Scientist: The surface this minibinder covers is mostly helical, a hydrophobic patch bordered by polar and acidic side chains. It belongs to small, acid-soluble spore protein I from the Terrabacteria group.

The target sequence is: MNIDIRQHIKNNFKNADTDEIKVSIESSISEHDEITLPGMGVFFEILWNYSDESSKEYILKTLKKGLDN

The 92-residue starting binder is: SEAAAKMRRVLAKARKKAADPKFHPAQLYFLISLAFYLLEKYGKDDKELRKLVKAFIDEGLDVLKKRFPDSPAGKRVTQNLKNAEKELKKVQ

Co-folded model of the target and the binder:
Amino acid sequence: MNIDIRQHIKNNFKNADTDEIKVSIESSISEHDEITLPGMGVFFEILWNYSDESSKEYILKTLKKGLDN
Amino acid sequence: SEAAAKMRRVLAKARKKAADPKFHPAQLYFLISLAFYLLEKYGKDDKELRKLVKAFIDEGLDVLKKRFPDSPAGKRVTQNLKNAEKELKKVQ
């Protein structure tokens, strides 16, 4: 299921600027609804795959802090 | 069907966003992507799903034309909806 949506996310955001990406993220979060979670999962996969080691460490630290609360 | 139920929720979310005075076209990106996915996977065999996707596309195009005709984000999202419309026609 999530594998199939990757290409649609990539295609639809191909020319989006960073403000549009931010709006999409914040809108998904404010909905408190599962319906956009697959898209957020694709975004996290992209973020992880394009991050260097120090960025990955920051991501993990931040996630851990949030999960501990 | 479960696909139609998911698309009904997508349409309801899009309608709520479009009614908000602070609506931003980029709020539709994930919803359009999910509509594409559901249409590609289930659209051939699910008439209710196709009807809901058509409503989503038609209403989205109308809102963007009326409220965001010159917005770069509006133009990009309009193109995404037009691409989804082409896929809907292929499935029917």
């Amino acid at each position: 299921m999530n594998i199939d949506i990757r290409q649609h996310i990539k295609n639809n955001f191909k020319n989006a600027d960073t403000d549009e990406i931010k709006v999409s993220i914040e809108s998904s979060i404010s909905e408190h609804d599962e319906i956009t979670l697959p898209g957020m999962g694709v975004f996290f996969e992209i973020l992880w795959n394009y991050s260097d080691e120090s960025s990955k460490e920051y991501i993990l630290k931040t996630l851990k802090k949030g999960l501990d609360n | 069907s479960e696909a139609a139920a998911k698309m009904r929720r997508v349409l309801a979310k899009a309608r709520k966003k479009a009614a908000d005075p602070k609506f931003h076209p980029a709020q539709l990106y994930f919803l359009i992507s999910l509509a594409f996915y559901l249409l590609e996977k289930y659209g051939k065999d699910d008439k209710e799903l196709r009807k809901l996707v058509k409503a989503f596309i038609d209403e989205g195009l109308d809102v963007l034309k009326k409220r965001f005709p010159d917005s770069p984000a509006g133009k990009r999202v309009t193109q995404n909806l037009k691409n989804a419309e082409k896929e809907l026609k292929k499935v029917q």

Colleague: Every structure and binding effect we discuss is a computational prediction, not a measurement. Each step is compared with the reference, the best design so far.

Scientist: We begin with N80Y in binder helix 4. The asparagine rests against target N12 and hydrogen-bonds to its backbone. What happens?

Colleague: The variant ranks far worse, and no reliable binding arrangement emerges. Tyrosine probably cannot reproduce the short amide's hydrogen bond, and its ring may be hard to accommodate there.

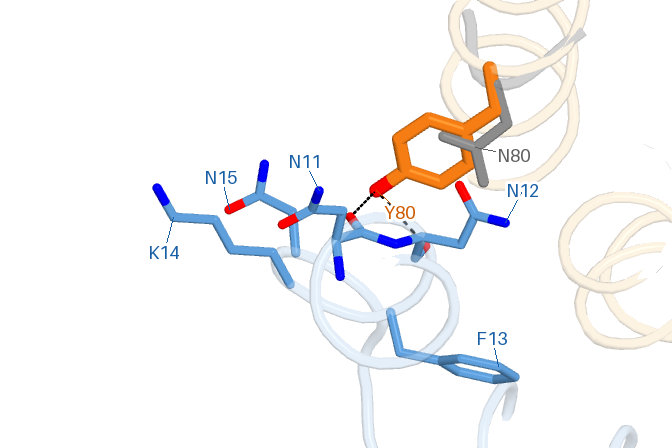
N80Y near target N12 and F13, with the old side chain gray, the new one orange and target residues blue. Throughout, dashed lines are the polar contacts of just the one model drawn; the text goes by what most predictions agree on, which may be fewer bonds.

Scientist: What about Y29Q, L31D and E40T in helix 2? Binder Y29 contacts target N12, F13 and A16 and hydrogen-bonds to E20. Binder L31 grazes target T36, and binder E40 hydrogen-bonds to target H8.

Colleague: Together they are predicted to impair binding severely, leaving the binder's placement uncertain. Losing the aromatic ring or putting a charge beside the hydrophobic patch could be responsible, but the effects cannot be separated.

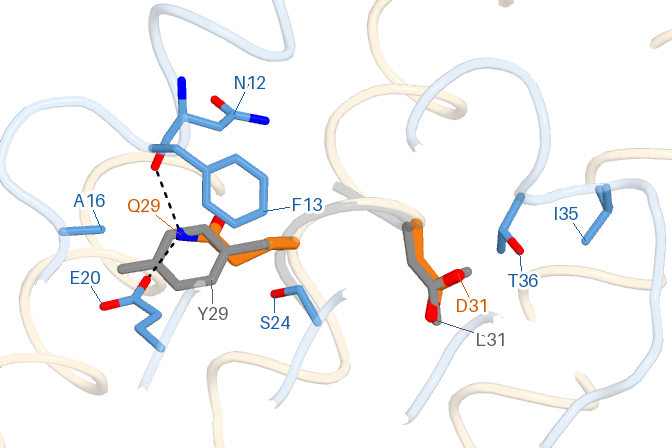
Y29Q and L31D with target F13, E20, I35 and T36.

Scientist: Next come F30L, S33K and R76N. Binder F30 sits among target I9, F13, S24, S28, T36, G39, M40 and F43. Binder S33 touches target H8 and I9 and hydrogen-bonds to N12, while binder R76 contacts target N15 and forms salt bridges with D17 and E20.

Colleague: This combination is predicted to bind far worse, with no dependable structure for the complex. A long lysine may not fit where serine does, and asparagine cannot form salt bridges, though no single mutation can be blamed.

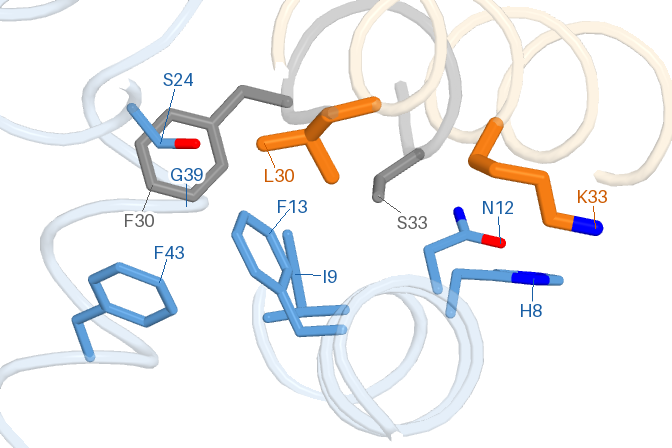
F30L and S33K, with the variant laid onto the earlier design's pose, near target H8, I9, N12 and F13.

Scientist: How do K6I, K17L and K41D fare? In helix 1, binder K6 brushes target I35, and binder K17 hydrogen-bonds to target S27 and pairs with E31. Binder K41, in helix 2, has no lasting contact.

Colleague: They are predicted to stabilize the complex, so all three enter the reference. Binder I6 and E2 now touch target M1, and binder L17 lies against target E31. Binder Q27 gains a hydrogen bond to target S27, and target I35 gains binder L31 while losing binder V10. Extra nonpolar packing may help, but the credit belongs to the set.

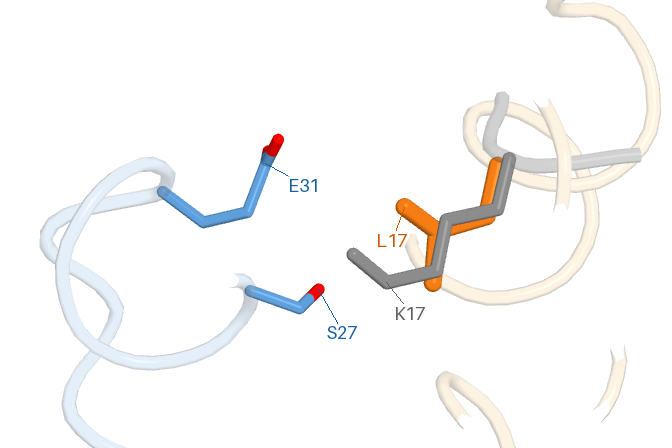
K17L beside target S27 and E31.

Scientist: And A12E, at a helix 1 alanine with no steady hold on the target?

Colleague: It ranks worse. The glutamate finds no steady partner either, so the contacts do not explain the result.

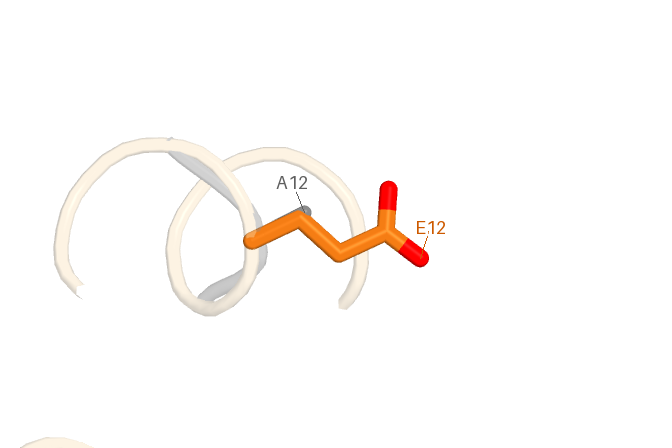
A12E, with no target residue close enough to draw.

Scientist: Suppose V10G, H24V and N80Y come together. Binder V10 only skims target I35, the binder's loop residue H24 touches target V23, and binder N80 bonds to the backbone of target N12.

Colleague: That is predicted to destabilize the complex greatly, and the new contacts cannot be trusted. N80Y may be enough, given its earlier result alone, although glycine could also weaken helix 1.

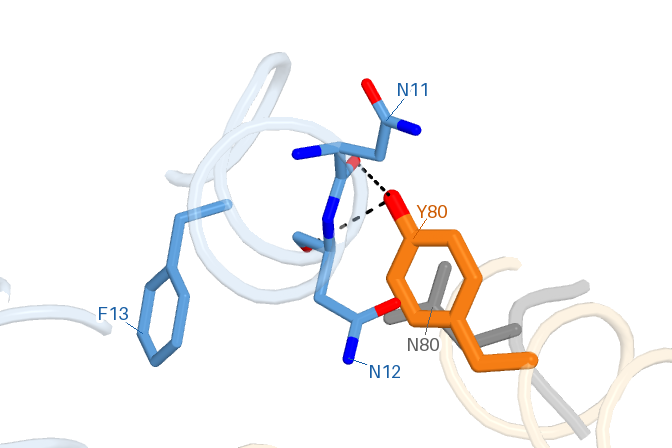
N80Y beside target N11, N12 and F13.

Scientist: What does F36Q do? This helix 2 phenylalanine leans on target H8.

Colleague: The variant is predicted to bind better and becomes the reference. Glutamine keeps the contact with target H8 and adds a hydrogen bond to N12, though binder Y37 loses touch with target H8. An amide seems to suit this polar edge.

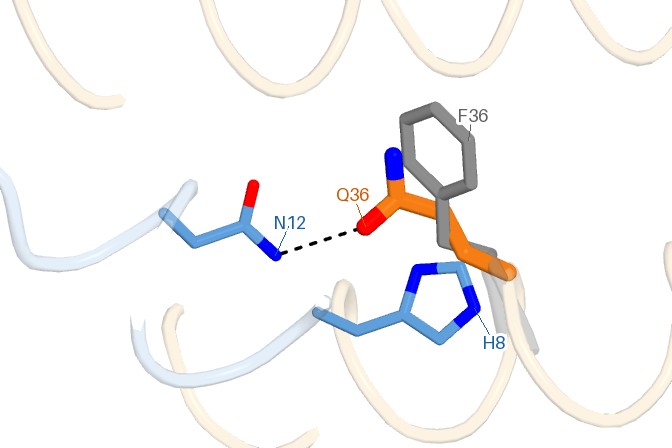
F36Q with target H8 and N12.

Scientist: Now take Y29E, Q36I and A73L. Binder Y29 and A73 both touch target E20, the tyrosine also covering N12, F13 and A16, and binder Q36 has that bond to target N12.

Colleague: This step ranks far worse and gives no convincing placement. The new glutamate might be repelled by target E20, isoleucine cannot make the amide's hydrogen bond, and leucine may crowd the site. Any of these could contribute.

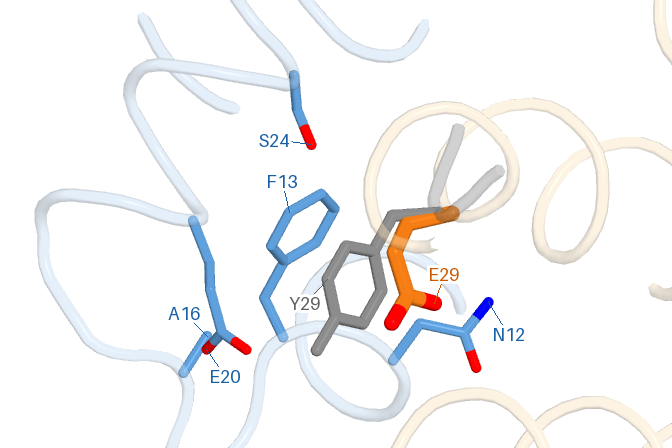
Y29E near target N12, F13, A16 and E20.

Scientist: What if Y29R alone replaces that ring between target F13 and E20?

Colleague: It is predicted to impair binding. Arginine forms a salt bridge with target E20, hydrogen-bonds to the N12 backbone and still touches F13 and A16. Elsewhere, binder R9 loses its salt bridge to target E34. The new charge pair apparently does not make up for the tyrosine's broad, rigid packing surface.

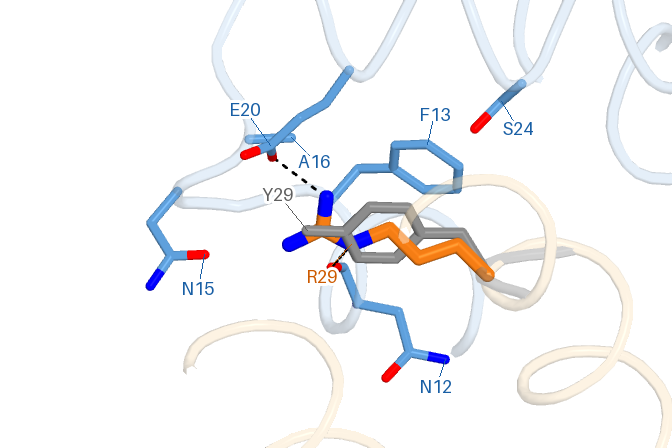
Y29R with target N12, F13, A16 and E20.

Scientist: How about F30W, where the phenylalanine reaches into the target's hydrophobic patch?

Colleague: The tryptophan variant is predicted to bind far worse. It retains most neighbors but loses target S28, and binder E40 and D41 end up near the like-charged target D4. The larger ring may shift helix 2 into a less favorable position.

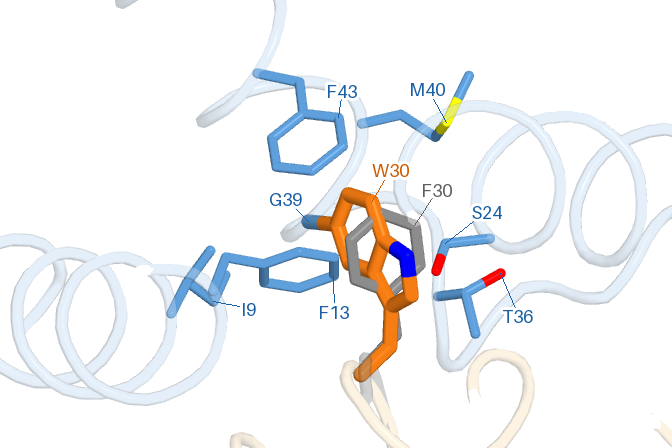
F30W among target I9, F13, M40 and F43.

Scientist: And E40L, at the helix 2 glutamate that hydrogen-bonds to target H8?

Colleague: It ranks about the same, so the reference keeps glutamate. Leucine hardly reaches target H8, which suggests that the hydrogen bond contributes little.

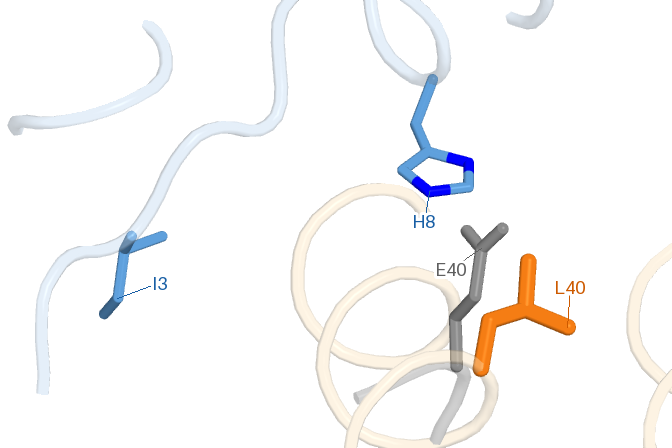
E40L near target I3 and H8.

Scientist: S33Y changes the serine that sits against target H8 and I9 and bonds to N12. What follows?

Colleague: It is predicted to destabilize the complex strongly. Tyrosine touches target I5, H8, I9 and G39 and hydrogen-bonds to the G39 backbone, but the bond to N12 is gone. Binder R9 also parts from target E34. Despite the added contacts, this site probably needs a small side chain.

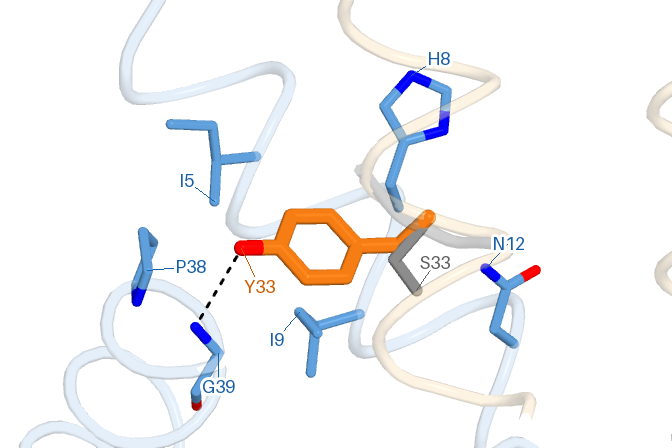
S33Y with target I5, H8, I9, N12 and G39.

Scientist: What does F30I do in the pocket lined by target I9, F13, M40 and F43?

Colleague: Predicted binding is essentially unchanged, and the mutation is not kept. Isoleucine reaches only target I9, F13, T36 and G39, while contacts appear elsewhere, including binder L34 with target I5. Those may offset the smaller side chain.

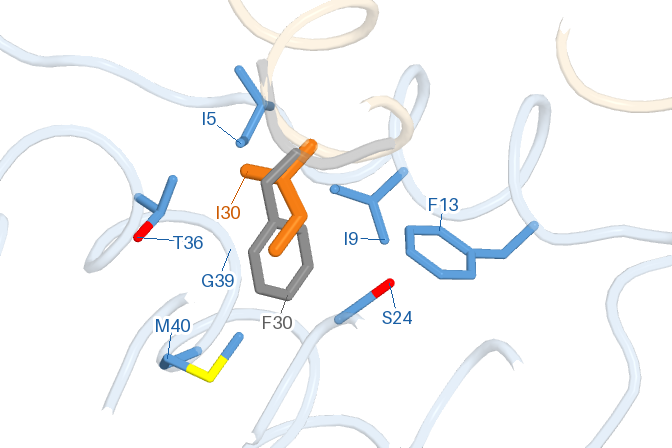
F30I among target I9, F13, T36 and G39.

Scientist: Then H24D, in the loop before helix 2, where histidine rests on target V23?

Colleague: That ranks far worse, with no trustworthy bound arrangement. Aspartate is probably a poor partner for valine, and its charge may be repelled by nearby target E20.

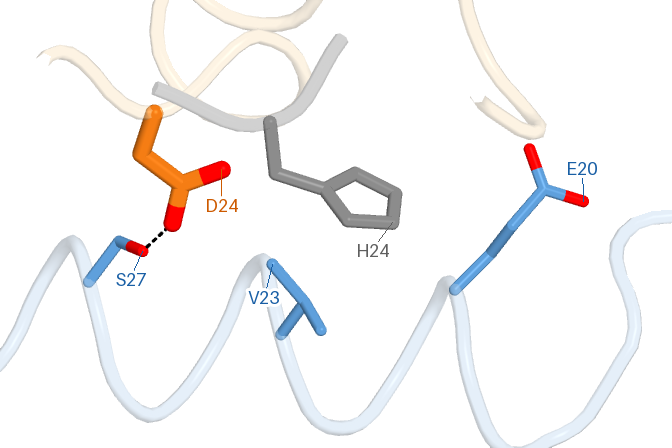
H24D near target E20, V23 and S27.

Scientist: F30H puts a different ring into the phenylalanine's hydrophobic pocket. How does it compare?

Colleague: It ranks level with the reference, which stays. Histidine touches target I9, F13, T36, G39 and F43, while binder A26 loses its backbone hydrogen bond to target S24. A compact ring seems to fill enough of the pocket, even when it is more polar.

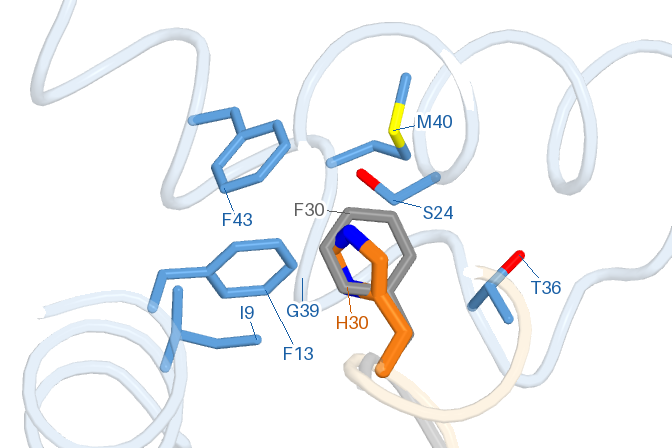
F30H among target I9, F13, T36, G39 and F43.

Scientist: What about Y37H? This helix 2 tyrosine lies against target I3 and I5, near the N-terminus.

Colleague: The mutation is predicted to improve binding and is carried forward. Histidine keeps both contacts and adds hydrogen bonds to the backbone of target N2 and D4. Its ring nitrogens probably suit this loop, where backbone groups are available for bonding.

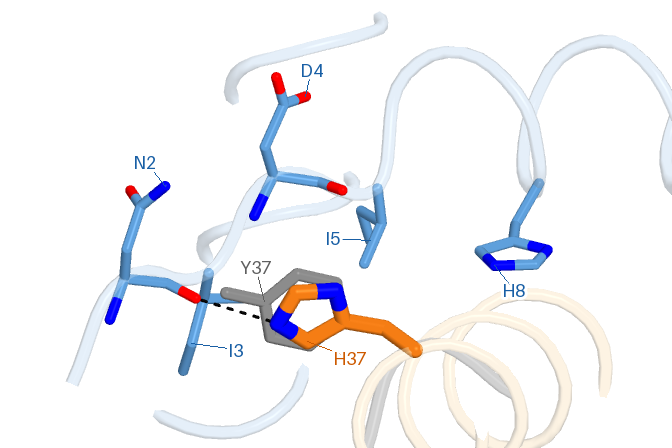
Y37H with target N2, I3, D4 and I5.

Scientist: In helix 1, K13H replaces a lysine that forms salt bridges with target E31 and D33 and touches I35. What is the effect?

Colleague: There is no clear change in predicted binding, so lysine stays. Histidine contacts the same target residues and hydrogen-bonds to D33, which may compensate for the lost salt bridges.

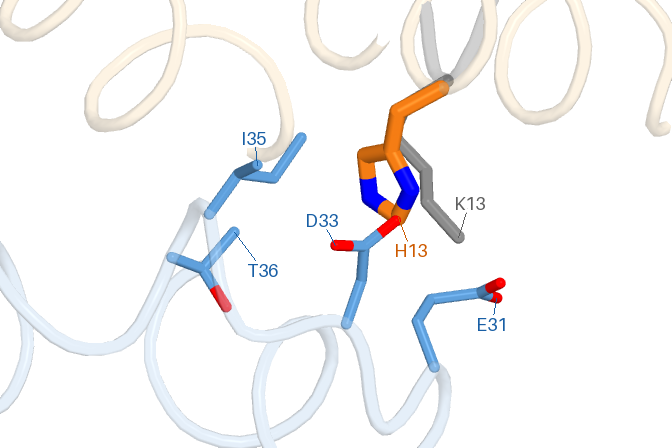
K13H beside target E31, D33 and I35.

Scientist: Consider F30N, H37L and E40I. Binder F30 fills the pocket, binder H37 bonds to the target's N-terminal backbone, and binder E40 bonds to target H8.

Colleague: Together they are predicted to impair binding greatly. Binder N30 contacts only target T36, bonding to its backbone. Binder L37 touches target I3, D4, I5 and H8 without hydrogen bonds, and binder I40 scarcely meets target H8. An underfilled pocket and the lost backbone bonds are plausible causes, but neither is isolated.

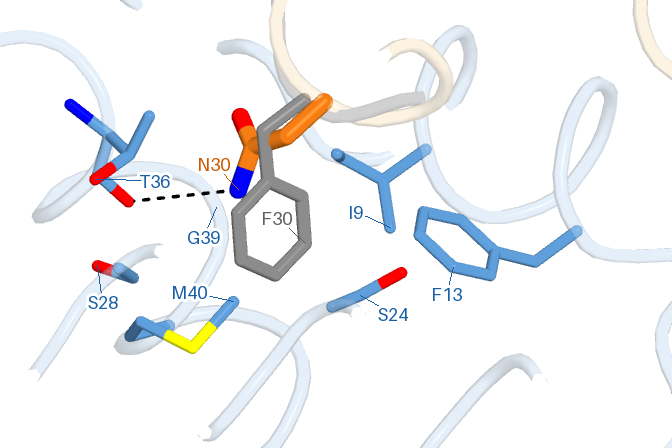
F30N with target I9, F13, T36 and M40.

Scientist: And I6T, at the helix 1 isoleucine touching target M1?

Colleague: It ranks about the same and is not adopted. Threonine still touches target M1, as binder L38 now does, so this contact does not appear to require isoleucine.

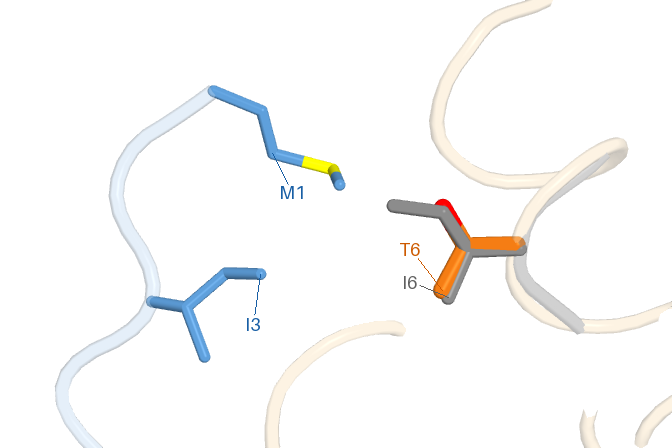
I6T near target M1 and I3.

Scientist: Which design ranks best overall?

Colleague: The one carrying K6I, K17L, K41D, F36Q and Y37H. It ranks far better than the start, and its interface is predicted with confidence.

Its sequence is: SEAAAIMRRVLAKARKLAADPKFHPAQLYFLISLAQHLLEDYGKDDKELRKLVKAFIDEGLDVLKKRFPDSPAGKRVTQNLKNAEKELKKVQ

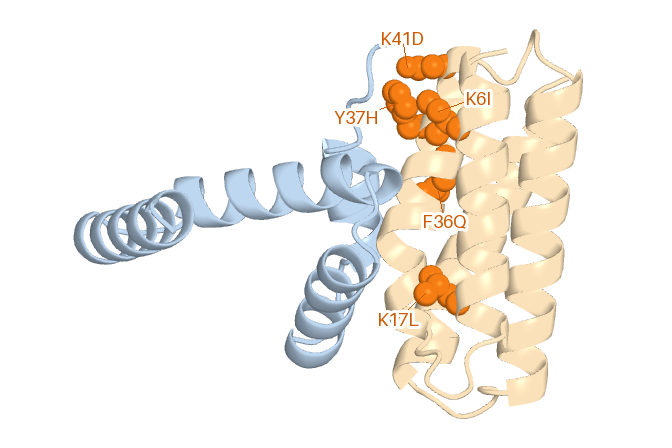
The whole final complex, with the target pale blue, the binder pale orange and side chains that differ from the start as orange spheres.

Scientist: So what does this target want from a binder?

Colleague: The predictions favor a helix 2 that fits the hydrophobic patch without crowding it. That means tyrosine at binder position 29, a small serine at 33, and a medium-sized side chain at 30, where phenylalanine, isoleucine and histidine rank alike. At the edges, they favor hydrogen bonds from binder Q36 and N80 to target N12, and from binder H37 to the target's N-terminal backbone, along with binder H24 against target V23.

Binder R9, K13 and R76 pair with the target's acidic residues in the model, though position 13 also accepts histidine, and positions 6 and 40 tolerate the single mutations tried. The predictions argue against tryptophan at binder position 30, tyrosine at 33 or 80, arginine at 29, and acidic side chains at 12 or 24.